Designing a minibinder against a Cognatishimia acyl-CoA thioesterase

Target sequence: MDSSYRIRLPFRDIDMHGHMHNAAYVSHFEAALSHALRQAGLDADFAPNGQYVFLVRKIEVTYEAPCYYDEEIVVATKLARLGRSSLSFQLMMVVGERNCASADIVWICVDKASGASLEIPEALRTALATHLP

Starting binder sequence: SKRELFADLIRRLRRFLGEGPSPEEQQREILAIFERSGITDVDLLERLVEDMADEPGLSEAGLEAAREYARRVKAAQ

The predicted pose of the binder on its target:
């Protein structure tokens, strides 16, 4: 999926250490994931509906290098795994040649009425399968 | 480097704003912080000042102090 998310880092993302604070990385990774799904034409498929919703199960971030004020971060997103009830995404954040951070994000499909995990609907599974490596 | 100069400026601004200064303290001290930075990149200063406009804890007086520095640097170009 051609899903590069690009943003200039504003003042509000920079903490008292002079570079992007750790929670802002998470926000940008989540925005990048949303951007990738929109670019793939899948954003409506993940909007809440009457039966199920996708919730974040896990976000793991590995921090490699700082990002600084006014730098352009670029985040690439790929679908790494299509499970029974779960989706795993891998994201990489760079500034130019500098590898700044990576993330693994896991979403789970949940039945709204019971709160239990639910098998990903077949139509959505078919659409997602075209984006697997 | 330019990256390091702006990182230092932003560290000083964050530390100062975290102290909860009054509008009068902000007017005086924010201008001093910018002056001490010695930064002359007008485009980057203007972006920084624009970014600061919605910063929690920053008064209008403090924001005007930052704008005043950017204007002085621009006028000197």
């Amino acid at each position: 999926m051609d899903s590069s998310y690009r943003i200039r880092l504003p003042f509000r993302d920079i903490d008292m250490h002079g570079h992007m604070h750790n929670a802002a990385y998470v926000s940008h990774f989540e925005a990048a994931l949303s951007h990738a799904l929109r670019q793939a034409g899948l954003d409506a498929d993940f909007a809440p509906n009457g039966q199920y919703v996708f919730l974040v199960r896990k976000i793991e971030v590995t921090y490699e290098a700082p990002c600084y004020y006014d730098e352009e971060i670029v985040v690439a997103t790929k679908l790494a795994r299509l499970g029974r009830s779960s989706l795993s995404f891998q994201l990489m954040m760079v500034v130019g040649e500098r590898n700044c951070a990576s993330a693994d994000i896991v979403w789970i499909c949940v039945d709204k009425a019971s709160g239990a995990s639910l098998e990903i609907p077949e139509a959505l599974r078919t659409a997602l399968a075209t984006h697997l490596p | 480097s330019k990256r390091e100069l702006f990182a230092d400026l932003i560290r000083r601004l964050r530390r100062f704003l975290g102290e909860g200064p009054s509008p009068e303290e902000q007017q005086r001290e924010i201008l001093a912080i910018f002056e001490r930075s010695g930064i002359t990149d007008v485009d980057l200063l203007e972006r920084l000042v624009e970014d600061m406009a919605d910063e929690p804890g920053l008064s209008e007086a403090g924001l005007e102090a930052a704008r005043e520095y950017a204007r002085r640097v621009k006028a000197a170009q």

Every structure and every change in binding described here is a computed prediction, not a measurement.

Q: In round 1, is the F6Y+R47H+M52E version predicted to bind better than the starting design?

A: No, it is predicted to be a far poorer binder, and the starting design stays. Binder F6, in helix 1, originally rests on target Y69. In helix 3, binder R47 forms a salt bridge with target D70, and binder M52 lies against target F11. The variant cannot be placed reliably on the target. Putting a charge beside that phenylalanine ring and giving up the salt bridge are plausible costs, but no substitution is tested alone.

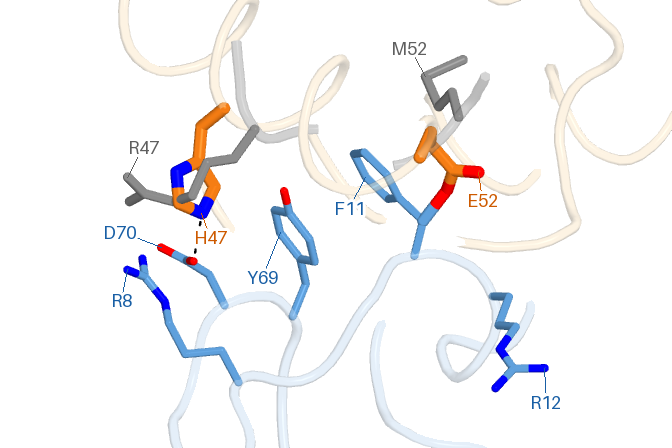
R47H+M52E near target R8, F11, Y69 and D70, with old side chains in gray, new ones in orange and target residues in blue. The close-ups each come from a single predicted structure, whose polar contacts are dashed; only those that persist from model to model count as bonds in the text.

Q: In round 2, does F6L+I10V+G18N damage predicted binding?

A: It doesn't; predicted binding improves, and this becomes the best design so far. All three positions lie in helix 1. The smaller L6 still meets target Y69, and V10 keeps the isoleucine's contacts with target F11, I14 and Y69. Binder N18 grazes target M16, where the glycine had no steady partner. Binder R15 gains a hydrogen bond to that methionine's backbone and binder L17 reaches target F11, though binder R11 and D51 lose hydrogen bonds to the target backbone. Smaller hydrophobic side chains may let the helix settle more comfortably.

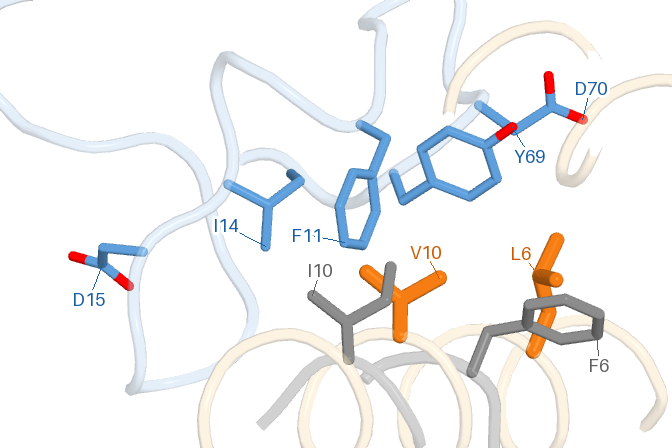
F6L+I10V beside target F11, I14 and Y69.

Q: What verdict does D51N earn in round 3?

A: Neutral; predicted binding is about flat, and D51 stays. This helix 3 aspartate touches target Y69 and hydrogen-bonds to it. Asparagine keeps the touch, adds target P10, and bonds to the backbone of target F11 instead. Trading one hydrogen bond for another may explain the tie, and the negative charge appears dispensable in this design.

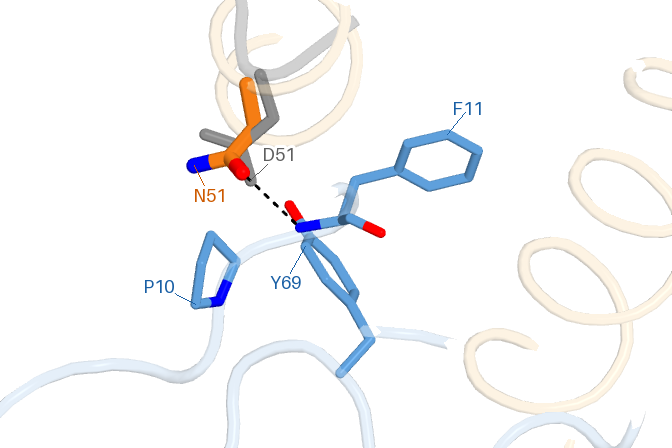
D51N with target P10, F11 and Y69.

Q: In round 4, does V10I+R14L+R47N+D51I improve predicted binding?

A: No, it makes predicted binding far worse and is dropped. No dependable complex emerges, so only the old contacts offer clues. Binder R14, in helix 1, hydrogen-bonds to the backbone of target F11 and I14, while binder D51 bonds to target Y69. Leucine and isoleucine side chains cannot make such bonds, and neutral N47 cannot form the salt bridge to target D70. Removing these polar anchors together probably hurts.

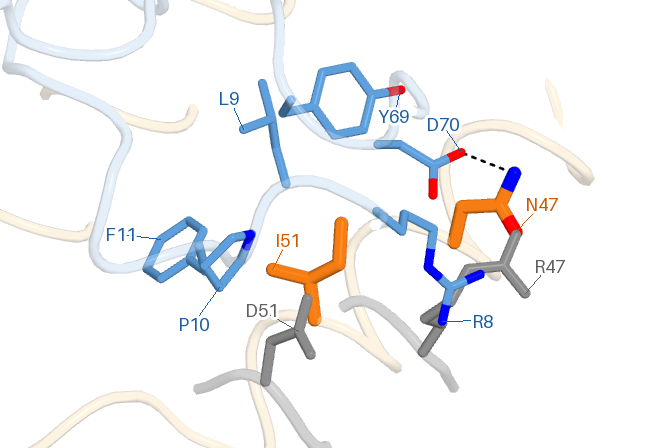
R47N+D51I near target R8, F11, Y69 and D70.

Q: What would you expect L6M+A7S+V10F+E55V to do to binding strength in round 5?

A: Probably weaken it greatly, according to the prediction, so it is not kept. Binder V10 sits among target F11, I14 and Y69, where a phenylalanine may be too bulky. Binder L6 leans on target Y69, binder A7 skims target Y68, and the binder's loop residue E55 touches target F11. The variant's placement is too uncertain to show which change matters.

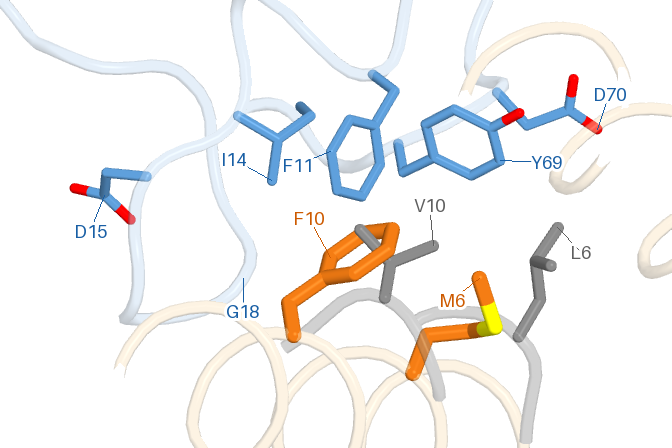
L6M+V10F among target F11, I14 and Y69.

Q: What is the predicted binding consequence of R3Y+L6N+R47L in round 6?

A: Decline, so the best design so far stands. In helix 1, binder R3 forms a salt bridge with target E71, whereas tyrosine merely lies against target D70 and E71. Polar N6 loses the leucine's contact with target Y69. Binder L47 still touches target R8, without the arginine's like charge, but cannot pair with target D70. These losses seem to outweigh a regained hydrogen bond from binder D51 to the target backbone.

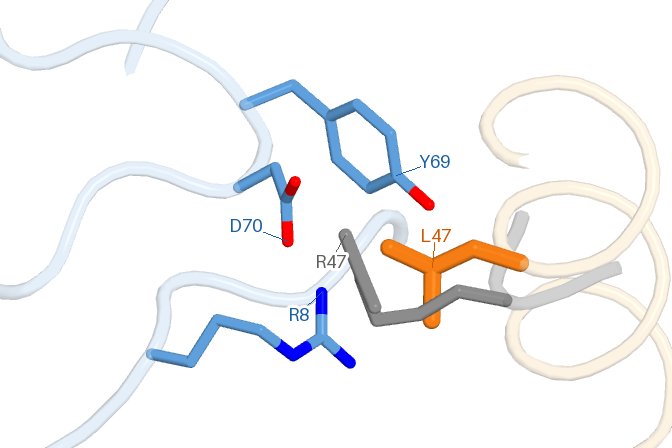
R47L with target R8, Y69 and D70.

Q: In round 7, is the R3K+L17Q+E55F version predicted to bind better than the best design so far?

A: No, it is modelled as a poorer binder and is set aside. Binder K3 keeps a positive charge but leaves target E71 for target G18. Binder Q17 loses the leucine's contact with target F11, while binder F55 touches that ring as the glutamate did. The whole binder shifts, making some new contacts but drawing its V10 away from target Y69 and its R11 away from target H17 and G18. Helix 1 may be less well seated as a result.

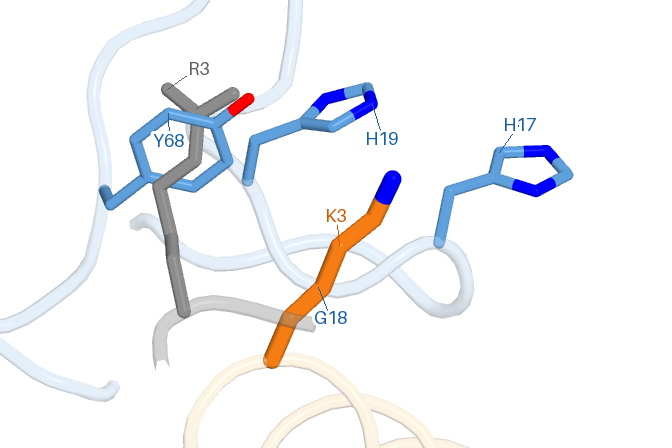
R3K near target H17, G18, H19 and Y68, with the old binder laid onto the new pose.

Q: In round 8, does V10L+R11E+L17E+N18S damage predicted binding?

A: It does; predicted binding suffers badly, and the variant is discarded. Beforehand, binder V10 and L17 both touch target F11, while binder R11 and N18 lie along the target loop from M16 to G18. The variant has no trustworthy bound structure. Its new glutamates would face an aromatic ring and a loop carrying target D15, probably an unwelcoming setting for negative charge.

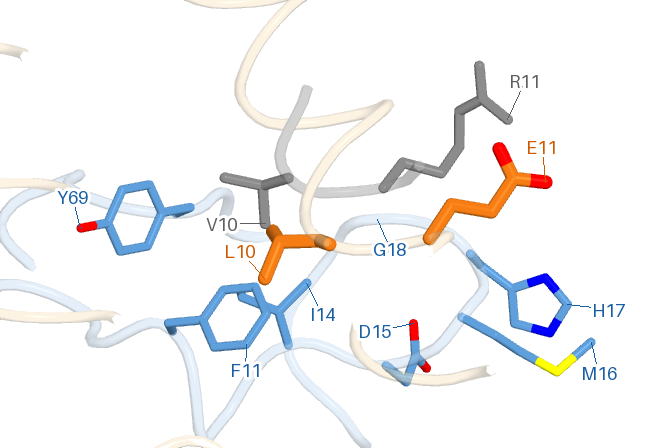
V10L+R11E near target F11, I14, H17 and Y69, with the variant laid onto the earlier design's pose.

Q: What verdict does R14K earn in round 9?

A: Favourable; predicted binding goes up, and this becomes the best design so far. Lysine keeps the arginine's hydrogen bonds to the backbone of target F11 and I14 and still lies against target F11 and D15, but it now nestles against target I14 instead of M16. Binder N18 settles onto target M16, while binder R15 loses its hydrogen bond there and binder L17 leaves target F11. The gain belongs to this single substitution, perhaps because a compact ammonium group fits among the backbone carbonyls better than a broad guanidinium.

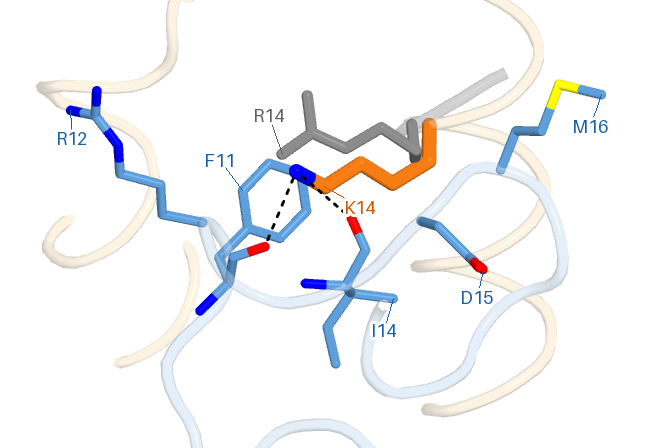
R14K with target F11, I14, D15 and M16.

Q: In round 10, does L6F+V10I+K14R improve predicted binding?

A: No, it makes predicted binding much worse, so L6, V10 and K14 stay. All three substitutions restore starting residues. Binder F6 and I10 touch the same target residues as their smaller counterparts, and binder R14 returns to target M16 as binder N18 loses it. Binder L17 and D51 even gain contacts, so the contacts alone do not explain the drop. Together with rounds 2 and 9, it suggests that this face of helix 1 does better with less bulk.

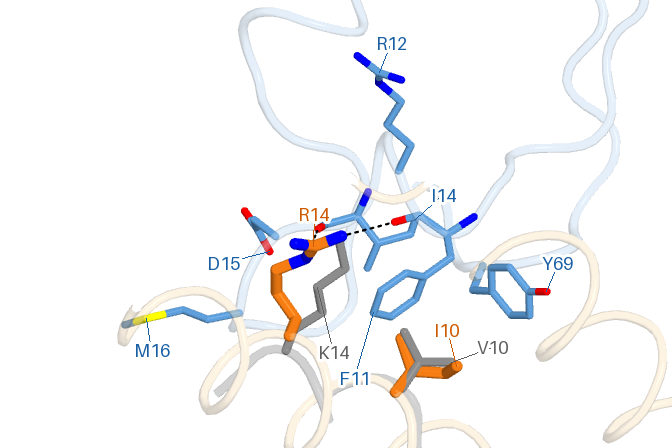
V10I+K14R beside target F11, I14, M16 and Y69.

Q: What would you expect L13W+R15Q+E55D to do to binding strength in round 11?

A: Probably weaken it a great deal, the prediction says, and it is not carried forward. Binder positions 13, in helix 1, and 55, in the loop, touch target F11 both before and after, and binder position 15 still only brushes target M16. Binder P56 loses target R12, while a few contacts appear elsewhere. Crowding by tryptophan or the shorter reach of aspartate could be responsible, but the contacts give no clear cause.

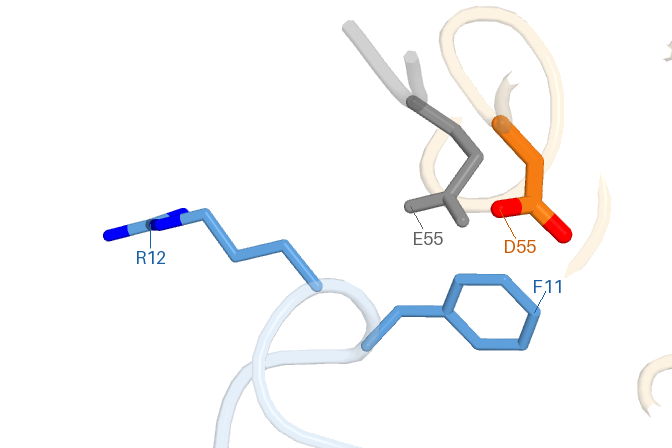
E55D with target F11 and R12.

Q: What is the predicted binding consequence of L48K in round 12?

A: Decline, and a steep one, so L48 stays. This helix 3 leucine lies against both target F11 and Y69. Lysine keeps the tyrosine but gives up the phenylalanine, and it forms a salt bridge with target D70 while binder R47 loses its own. The bridge thus only changes hands, which apparently cannot repay the loss of hydrophobic contact.

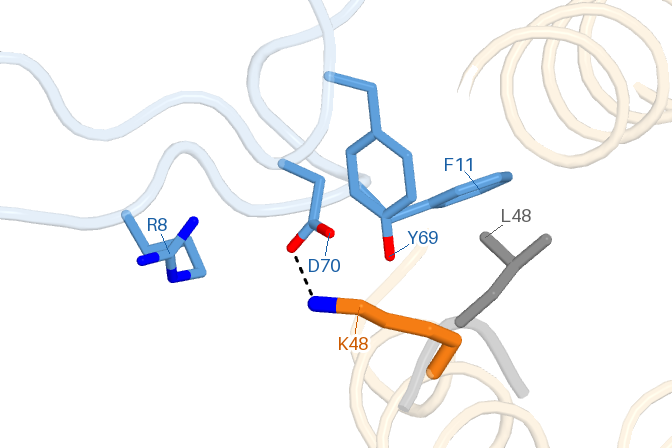
L48K among target R8, F11, Y69 and D70.

Q: In round 13, is the Q26E+Q27G+D54E+A70L version predicted to bind better than the best design so far?

A: Yes, it is predicted to be the better binder, and all four substitutions are carried forward. Binder positions 26 and 27, in helix 2, and 70, in helix 4, have no lasting contact with the target before or after. In helix 3, the backbone of binder D54 hydrogen-bonds to target R12, which the glutamate only grazes. Elsewhere, binder L17 regains target F11, binder D51 bonds to that residue's backbone, and the backbone of binder R47 bonds to target Y69. The benefit may be indirect, through how the helices sit, and no single substitution can claim it.

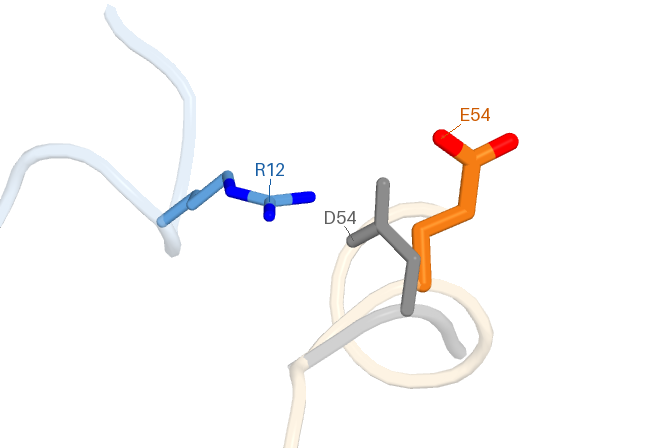
D54E beside target R12.

Q: In round 14, does L6M+D51E+M52I damage predicted binding?

A: It does; predicted binding suffers, and the variant is dropped. Binder M6 still meets target Y69, and binder I52 still meets target F11. The longer E51 keeps the aspartate's hydrogen bonds but loses its salt bridge with target R8. The backbones of binder R47 and L48 also stop bonding to target Y69, and binder L17 leaves target F11. Extra length at position 51 or branching at 52 may nudge helix 3 out of place.

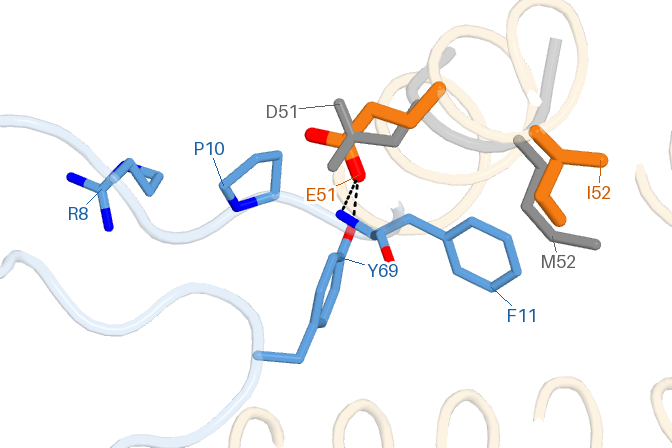
D51E+M52I with target R8, P10, F11 and Y69.

Q: What verdict does L6V earn in round 15?

A: Neutral; predicted binding is roughly flat, and L6 stays. The shorter valine only just reaches target Y69, and the backbone of binder R47 loses its bond to that tyrosine. New contacts from binder R3 to target Y68 and from binder L44 to target D70 may compensate.

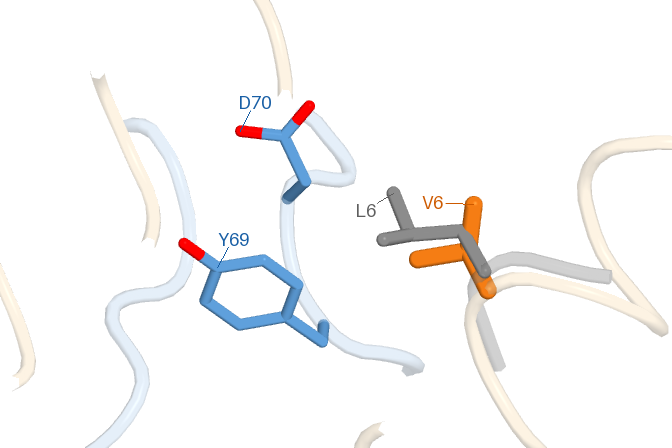
L6V beside target Y69 and D70.

Q: In round 16, does L48E improve predicted binding?

A: No, it makes predicted binding far worse, and leucine is retained. Binder L48 rests against target F11 and Y69, and with glutamate there, no reliable bound arrangement is found. Repulsion from target D70 may contribute, but since lysine also fares badly, the simpler inference is that this position needs a hydrophobic side chain.

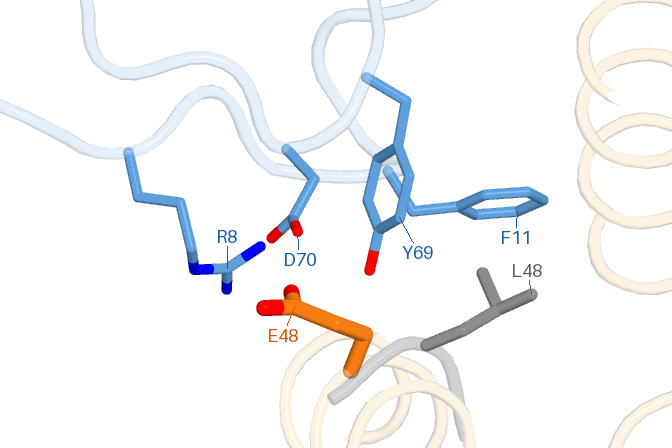
L48E near target R8, F11, Y69 and D70, with the variant laid onto the earlier design's pose.

Q: Which design comes out best overall?

A: The round 13 design, which differs from the start by F6L+I10V+R14K+G18N+Q26E+Q27G+D54E+A70L. It is predicted to bind far better than the starting design, and its interface is modelled with confidence.

Final binder sequence: SKRELLADLVRRLKRFLNEGPSPEEEGREILAIFERSGITDVDLLERLVEDMAEEPGLSEAGLEAAREYLRRVKAAQ

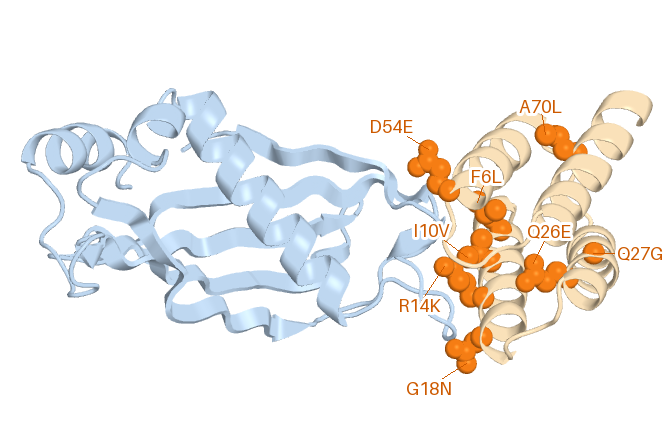
The whole final complex, with the target in pale blue, the binder in pale orange and side chains that differ from the start as orange spheres.

Q: What does this target want from a binder?

A: The predictions favour a snug hydrophobic surround for target F11 and Y69, supplied by binder L6, V10, L13 and L17 in helix 1 and L48 and M52 in helix 3. The evidence is clearest for leucine at binder position 48. Modest size seems to suit positions 6 and 10, with leucine or valine at the first and valine at the second.

Around that core, they favour lysine over arginine at binder position 14, bonding to the backbone of target F11 and I14. Binder position 51 appears to suit a short polar side chain, with aspartate and asparagine level where compared. Binder R47 pairs with target D70 and binder E55 flanks target F11, though both are only ever changed alongside other residues.

The predictions argue against a charge of either sign at binder position 48. Less certainly, because the substitutions come in groups, they also discourage bulky rings at positions 10 and 13, polar replacements at 6, 17 and 52, and stripping the polar groups from 14, 47 and 51.